**Interviewer:** A leucine flanked by lysines sits in the middle of a highly charged helical site on our target, a DUF465 domain-containing protein.

The target sequence is: MTIEARVRELDQRHQSLKSIIAREERSPSVDSLYLKELKRKKLKLKEEIERIKTVQRQELETIQ

The starting minibinder, 84 residues long, is: MSEKERIAIGLRLMERHRNALDSGFEEFKRTGNEDAFLDLMLDLLENFTKSAERLGVDELIPTFVGVIQSHGDMIDAYIAAANQ

A model of the two together, with the target as the first chain:
């Protein structure tokens, strides 16, 4: 799997979590522990996305 | 723009975002509102990465990711201490 394809896959998962979190935040019966765990997962996923993007950028500069 | 000026701009950007994280952590300790601090951490990570890319200092992004991760560890440590 290419780095570009992996970034796209991780970004799709991040957007899905963003949608789920938004839905759960509007629910009157939201489980606050569950919501916090989703937000922690979203944060970790964003951290990984940004780390991989940095590697991708460095590889493009090396090829140049 | 010189390499020295570019890095100085990036370090000032990072300092502002780090200061916002530190202030947010103090507010979390005062209120217990972990949910709000997680939202702030996500906002700052997204804002820093966008600004760093725009300013040409994206090589600083891994350092800021480390700062975010450290604050996540600080949340866990604080909660663990409070549960003793």
């Amino acid at each position: 799997m290419t780095i570009e394809a992996r970034v796209r896959e991780l970004d799709q998962r991040h957007q899905s979590l963003k949608s789920i979190i938004a839905r759960e935040e509007r629910s009157p019966s939201v489980d606050s522990l569950y919501l916090k765990e989703l937000k922690r997962k979203k944060l970790k996923l964003k951290e990984e996305i940004e780390r991989i993007k940095t590697v991708q950028r460095q590889e493009l500069e090396t090829i140049q | 723009m010189s390499e020295k000026e570019r890095i100085a701009i990036g370090l000032r950007l990072m300092e502002r975002h780090r200061n916002a994280l530190d202030s947010g952590f103090e507010e979390f300790k005062r209120t217990g509102n972990e949910d709000a601090f997680l939202d702030l951490m996500l906002d700052l990570l997204e804002n820093f990465t966008k600004s760093a890319e725009r300013l040409g200092v994206d090589e600083l992004i891994p350092t800021f990711v480390g700062v975010i991760q450290s604050h996540g560890d600080m949340i866990d440590a604080y909660i663990a201490a409070a549960n003793q």

How do they meet?

**Designer:** Binder helices 2 and 3 cover that leucine, the target's L43, while acidic binder residues pair with target lysines and arginines. All structures and outcomes here come from computation, not from laboratory measurement. Each step is compared with the parent sequence, the best design up to that point.

**Interviewer:** Take D to E at position 39 of the binder.

**Designer:** The aspartate forms a salt bridge with target K39, close to the like-charged target E25. Glutamate is predicted to bind more weakly. No reliable pose emerges, though the extra length may misplace the charge.

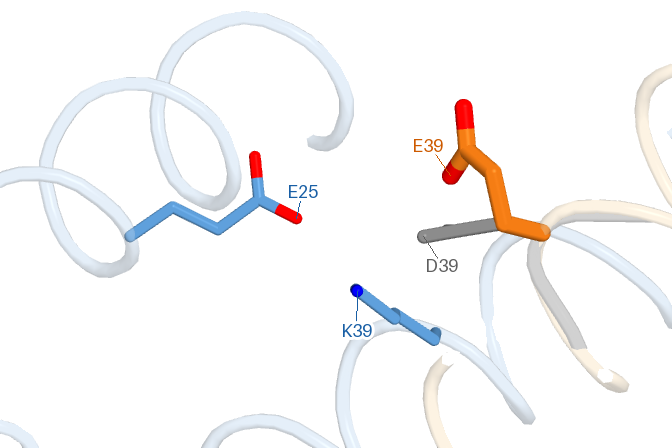
D to E at position 39, overlaid on the parent pose near target E25 and K39, with the old side chain gray, the new one orange and target residues blue. Each close-up shows one of several predicted models, with close polar atoms joined by dashes; some don't hold up in repeat predictions, and the text doesn't count them.

**Interviewer:** And D to R at position 39, beside the same target pair?

**Designer:** That comes out behind in the prediction too, with its placement uncertain. Arginine could attract target E25 but would repel target K39, so a short acid seems the better fit.

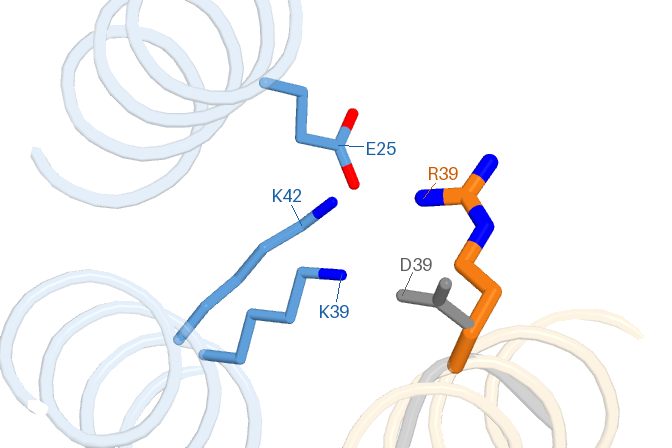
D to R at position 39, overlaid on the parent pose near target E25, K39 and K42.

**Interviewer:** What about D to F at position 35?

**Designer:** This aspartate also rests against target K39 and pairs with its charge. The swap is predicted to diminish binding. The geometry is unresolved, but a bulky, oily ring may suit these polar surroundings poorly.

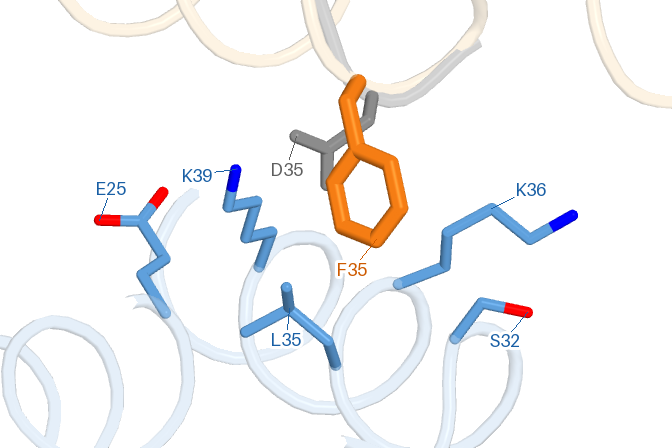
D to F at position 35, overlaid on the parent pose near target L35, K36 and K39.

**Interviewer:** On helix 3, what does I to L at position 68 do?

**Designer:** The isoleucine lies against target L43 and E47. Leucine is predicted to bind more weakly, and yields no dependable pose. Since the two are isomers, shape probably matters here.

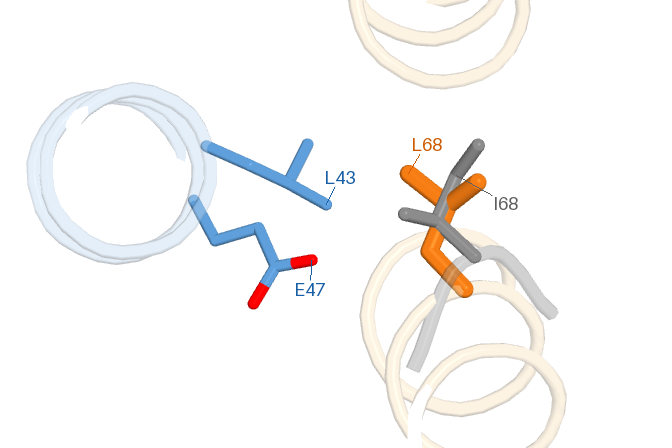
I to L at position 68, with target L43 and E47.

**Interviewer:** How does E to D at position 53 fare?

**Designer:** The glutamate sits near a like charge, target E50. Predicted binding is about the same, so the parent sequence stays. Aspartate makes no lasting contact, suggesting that the repulsion costs little.

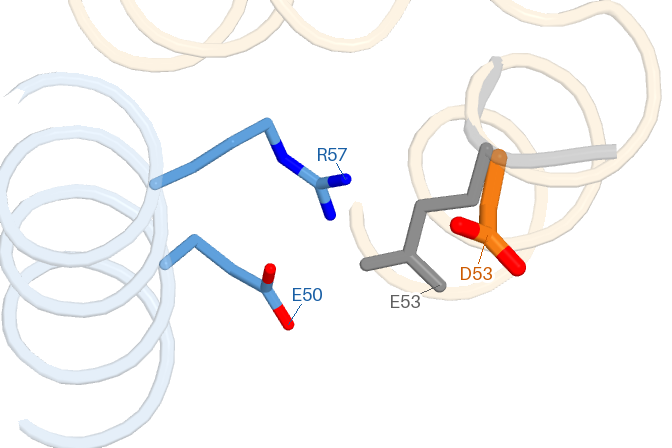
E to D at position 53, with target E50 and R57.

**Interviewer:** And D to I at position 76?

**Designer:** The aspartate makes a salt bridge with target R40. Isoleucine comes out behind in the prediction. Its placement is unclear, but losing the charge pair is a plausible cause.

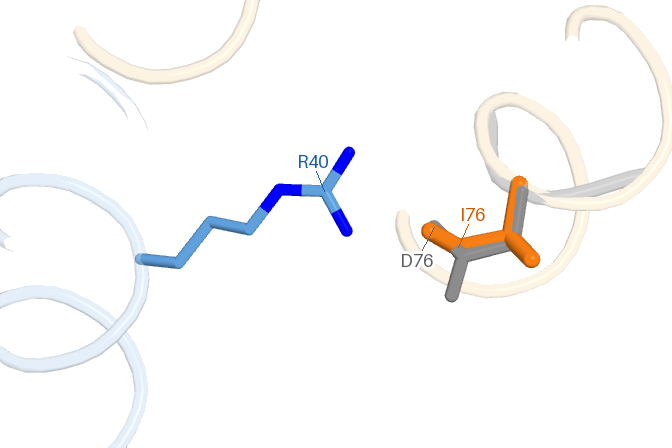
D to I at position 76, overlaid on the parent pose near target R40.

**Interviewer:** What happens with T to S at position 49?

**Designer:** The threonine leans on target E50. Serine is predicted to boost binding and enters the parent sequence. It keeps that contact and adds a hydrogen bond to the same glutamate. Binder L42 now reaches target K46, and binder L45 reaches target E50, although binder D35 loses its salt bridge. Dropping a methyl group may let the helix settle closer.

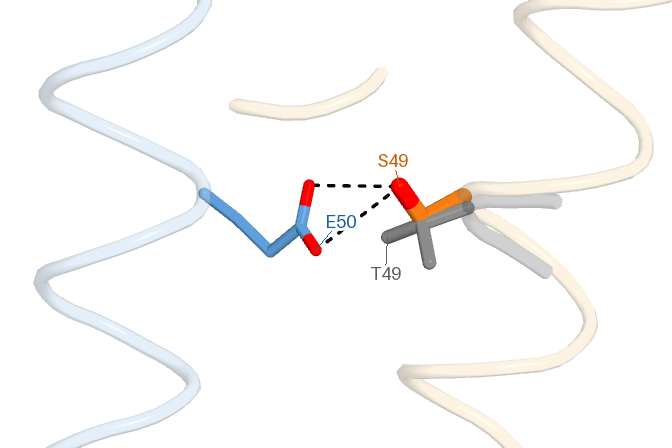
T to S at position 49, with target E50.

**Interviewer:** From there, what about E to K at position 46?

**Designer:** The glutamate lies against the target's K46. The variant is predicted to bind far more weakly. It has no trustworthy pose, perhaps because lysine now faces lysine.

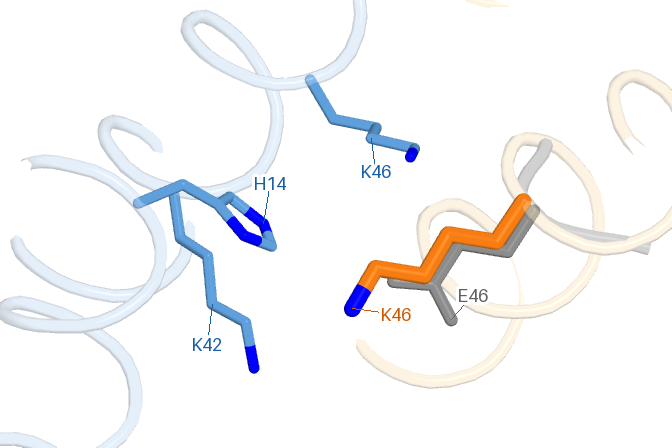
E to K at position 46, overlaid on the parent pose near target H14, K42 and K46.

**Interviewer:** And M to N at position 41?

**Designer:** The methionine touches target L43. The prediction is essentially level, and the swap is not kept. Asparagine touches the same leucine, while binder D39 picks up packing against target K39. Position 41 apparently need not be hydrophobic.

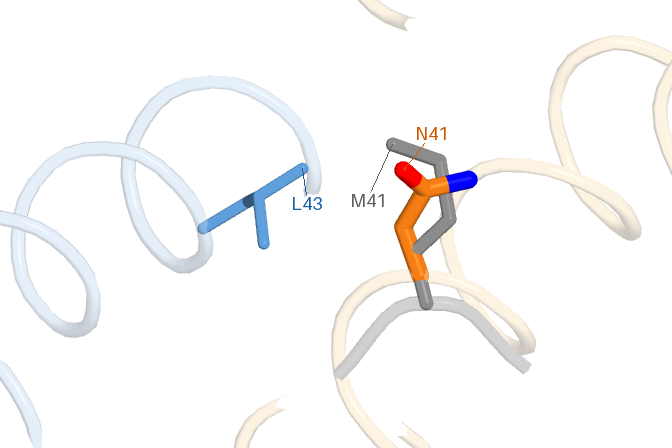
M to N at position 41, with target L43.

**Interviewer:** What does S to K at position 49 do?

**Designer:** The serine touches target E50 and hydrogen-bonds to it. Lysine is predicted to diminish binding sharply, despite offering an opposite charge. No clear pose results, but with serine also ahead of threonine, space is probably tight.

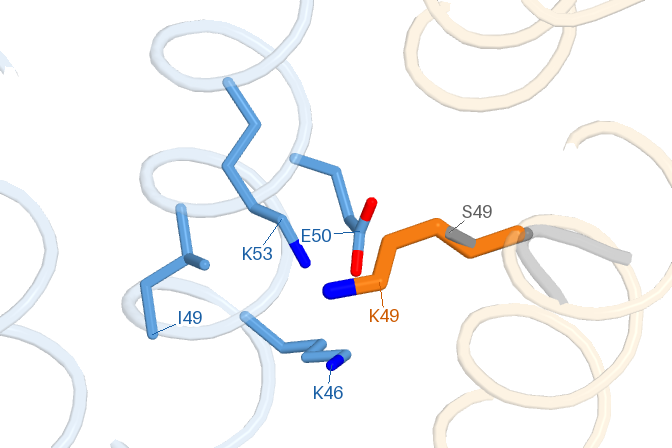
S to K at position 49, overlaid on the parent pose near target K46, I49, E50 and K53.

**Interviewer:** How about L to Q at position 45?

**Designer:** The leucine nestles among target K46, E47 and E50. Glutamine comes out far behind in the prediction, without a settled arrangement. Those charged residues have hydrocarbon stems, which likely favor a nonpolar partner.

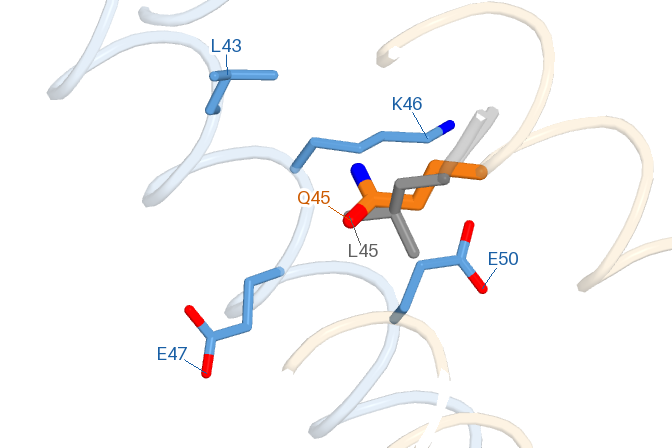
L to Q at position 45, with target L43, K46, E47 and E50.

**Interviewer:** And V to N at position 65?

**Designer:** In this parent sequence, the valine contacts target E47 and R51. With asparagine, the design is predicted to bind much more weakly. Its contacts are uncertain, though burying an amide without good hydrogen-bond partners could be costly.

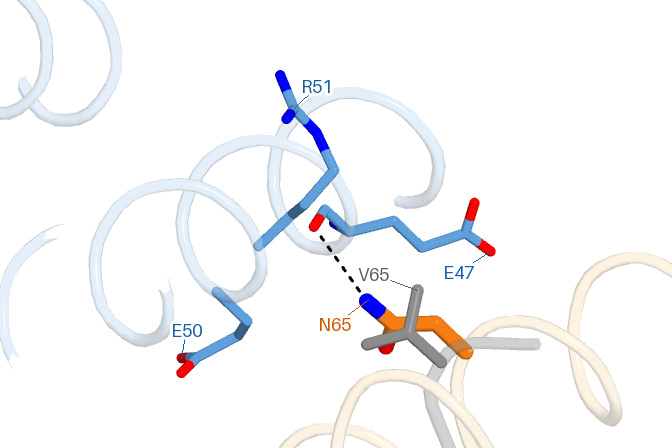
V to N at position 65, with target E47, E50 and R51.

**Interviewer:** What comes of L to F at position 42?

**Designer:** The leucine sits against target K42, L43 and K46. Phenylalanine is predicted to bind more tightly and is carried forward. It retains those neighbors and extends to target H14, while binder D39 gains packing on target K39. The longer reach may explain the gain.

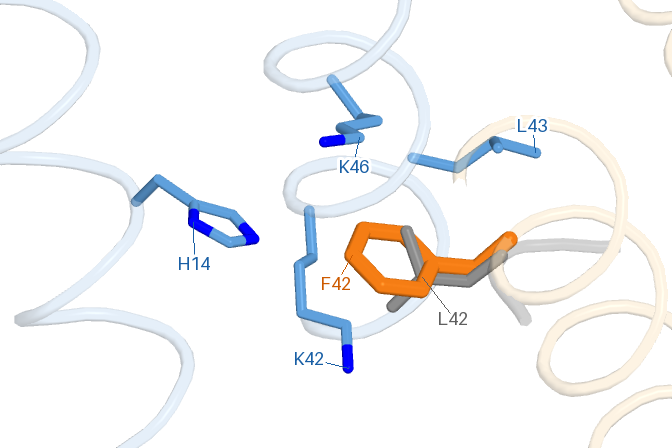
L to F at position 42, with target H14, K42, L43 and K46.

**Interviewer:** What about L to K at position 45?

**Designer:** The leucine still contacts target K46, E47 and E50. Lysine falls far behind in the prediction and gives no reliable pose. The nearby glutamates apparently cannot compensate for putting a charge in this packed spot.

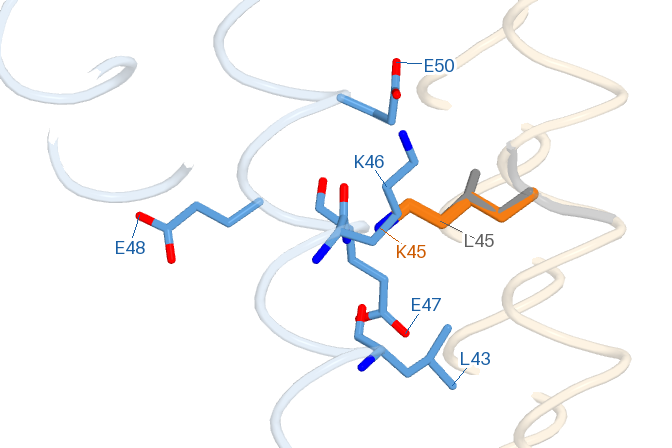
L to K at position 45, overlaid on the parent pose near target L43, K46, E47 and E50.

**Interviewer:** And L to Q at position 45, among those same neighbors, now that the binder carries F42?

**Designer:** Again it is predicted to diminish binding greatly, leaving the pose undefined. The preference for a hydrophobic side chain seems to hold in both backgrounds.

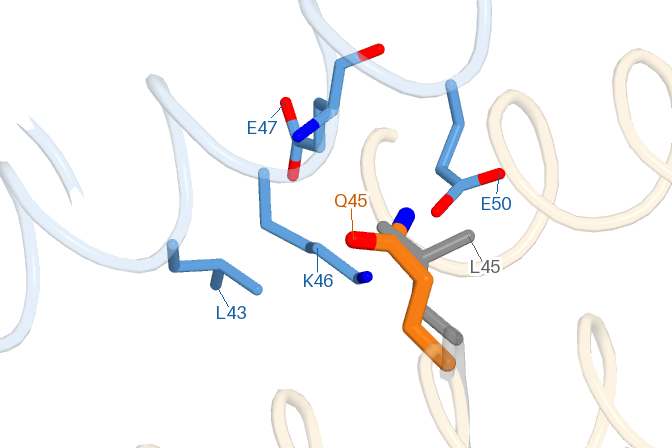
L to Q at position 45, with target L43, K46, E47 and E50.

**Interviewer:** How does V to I at position 65 turn out?

**Designer:** The valine rests on target E47 and R51. Isoleucine comes out ahead in the prediction and joins the parent sequence. It holds both contacts and adds target E50. Meanwhile, target E50 loses its packing with binder L45 and its hydrogen bond with binder S49, and binder I68 leaves target E47. The added nonpolar bulk presumably outweighs those losses.

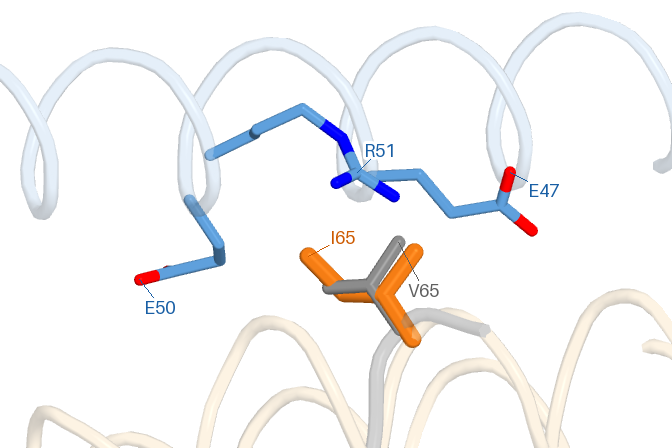
V to I at position 65, with target E47, E50 and R51.

**Interviewer:** And M to L at position 41?

**Designer:** The methionine still meets target L43. Predicted binding hardly moves, so methionine stays. Leucine makes the same contact, and binder Q69 gains packing against target E47. As with asparagine, the position looks tolerant.

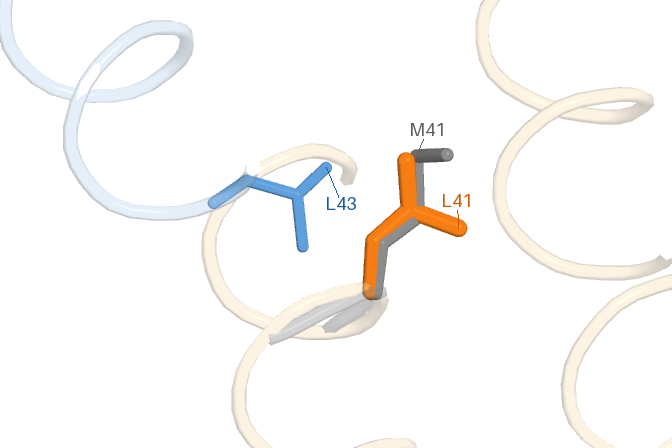
M to L at position 41, with target L43.

**Interviewer:** What does E to R at position 53 do?

**Designer:** By now the glutamate forms a salt bridge with target R57, while remaining near target E50. The prediction is about even, and the parent sequence stands. Arginine pairs with target E50, hydrogen-bonds to its backbone and touches target K53. It also makes a backbone hydrogen bond with target R57, but brings a like charge close to it. Binder L45 regains target E50. Trading one charge partner for another probably cancels out.

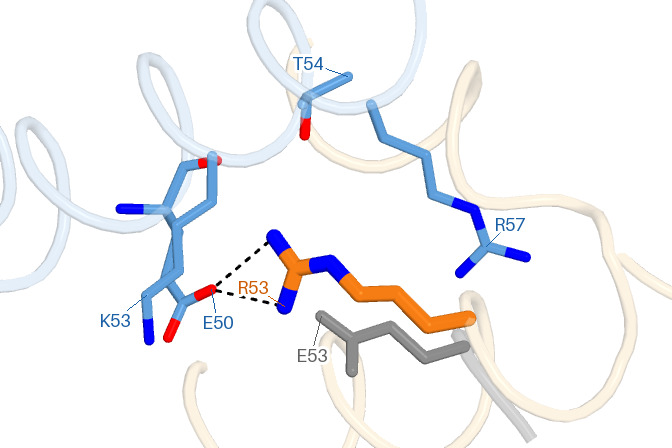
E to R at position 53, with target E50, K53, T54 and R57.

**Interviewer:** And F to E at position 42?

**Designer:** The ring lies against target H14, K42, L43 and K46. Glutamate is predicted to bind more tightly and is kept. It preserves all that packing, adding a hydrogen bond to target H14 and a salt bridge with target K42. Binder L45 regains target E50, and binder E46 pairs with target K46, though it also nears the like-charged target E50. Glutamate's stem likely does the packing while its tip satisfies the polar neighbors.

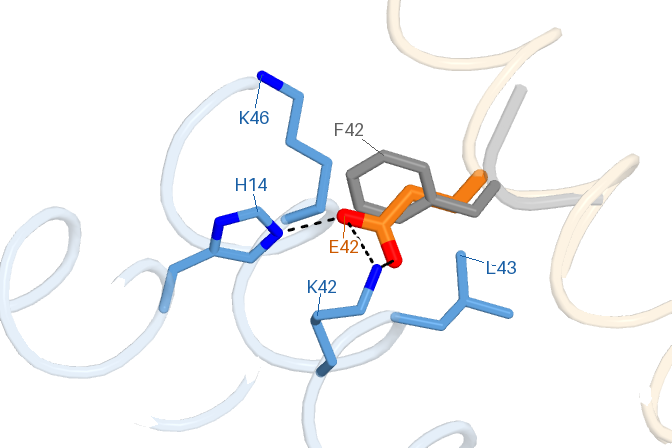
F to E at position 42, with target H14, K42, L43 and K46.

**Interviewer:** Which design leads overall?

**Designer:** The one with E42, S49 and I65 in place of the starting leucine, threonine and valine. It is predicted to bind far more tightly than the start, with a confidently modelled interface.

Its sequence is: MSEKERIAIGLRLMERHRNALDSGFEEFKRTGNEDAFLDLMEDLLENFSKSAERLGVDELIPTFIGVIQSHGDMIDAYIAAANQ

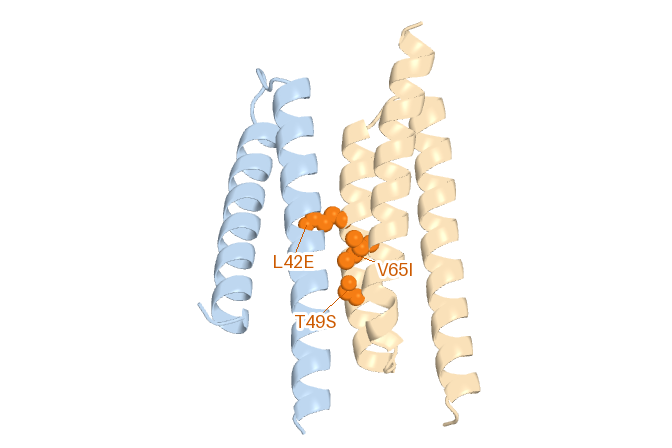
The whole final complex, with the target pale blue, the binder pale orange and side chains that differ from the start as orange spheres.

**Interviewer:** So what does this target want from a binder?

**Designer:** The predictions favor a hydrophobic center, even against such a charged surface. Binder L45, I65 and I68 cover target L43 and the stems of target K46, E47, E50 and R51. Position 49 does best small, as serine, and position 42 as a glutamate that both packs and engages target H14 and K42.

Around that center, they favor acids facing the target's basic residues: binder D35 and D39 by target K39, binder E46 by target K46, and binder D76 by target R40. Binder E34 and D58 also form modelled salt bridges, though no step tests them. Positions 41 and 53 tolerate the alternatives tried.

They argue against polar side chains at binder positions 45 and 65, lysine at 49, leucine at 68, a longer acid at 39, positive charge at 39 or 46, and hydrophobic replacements for the acids at 35 and 76.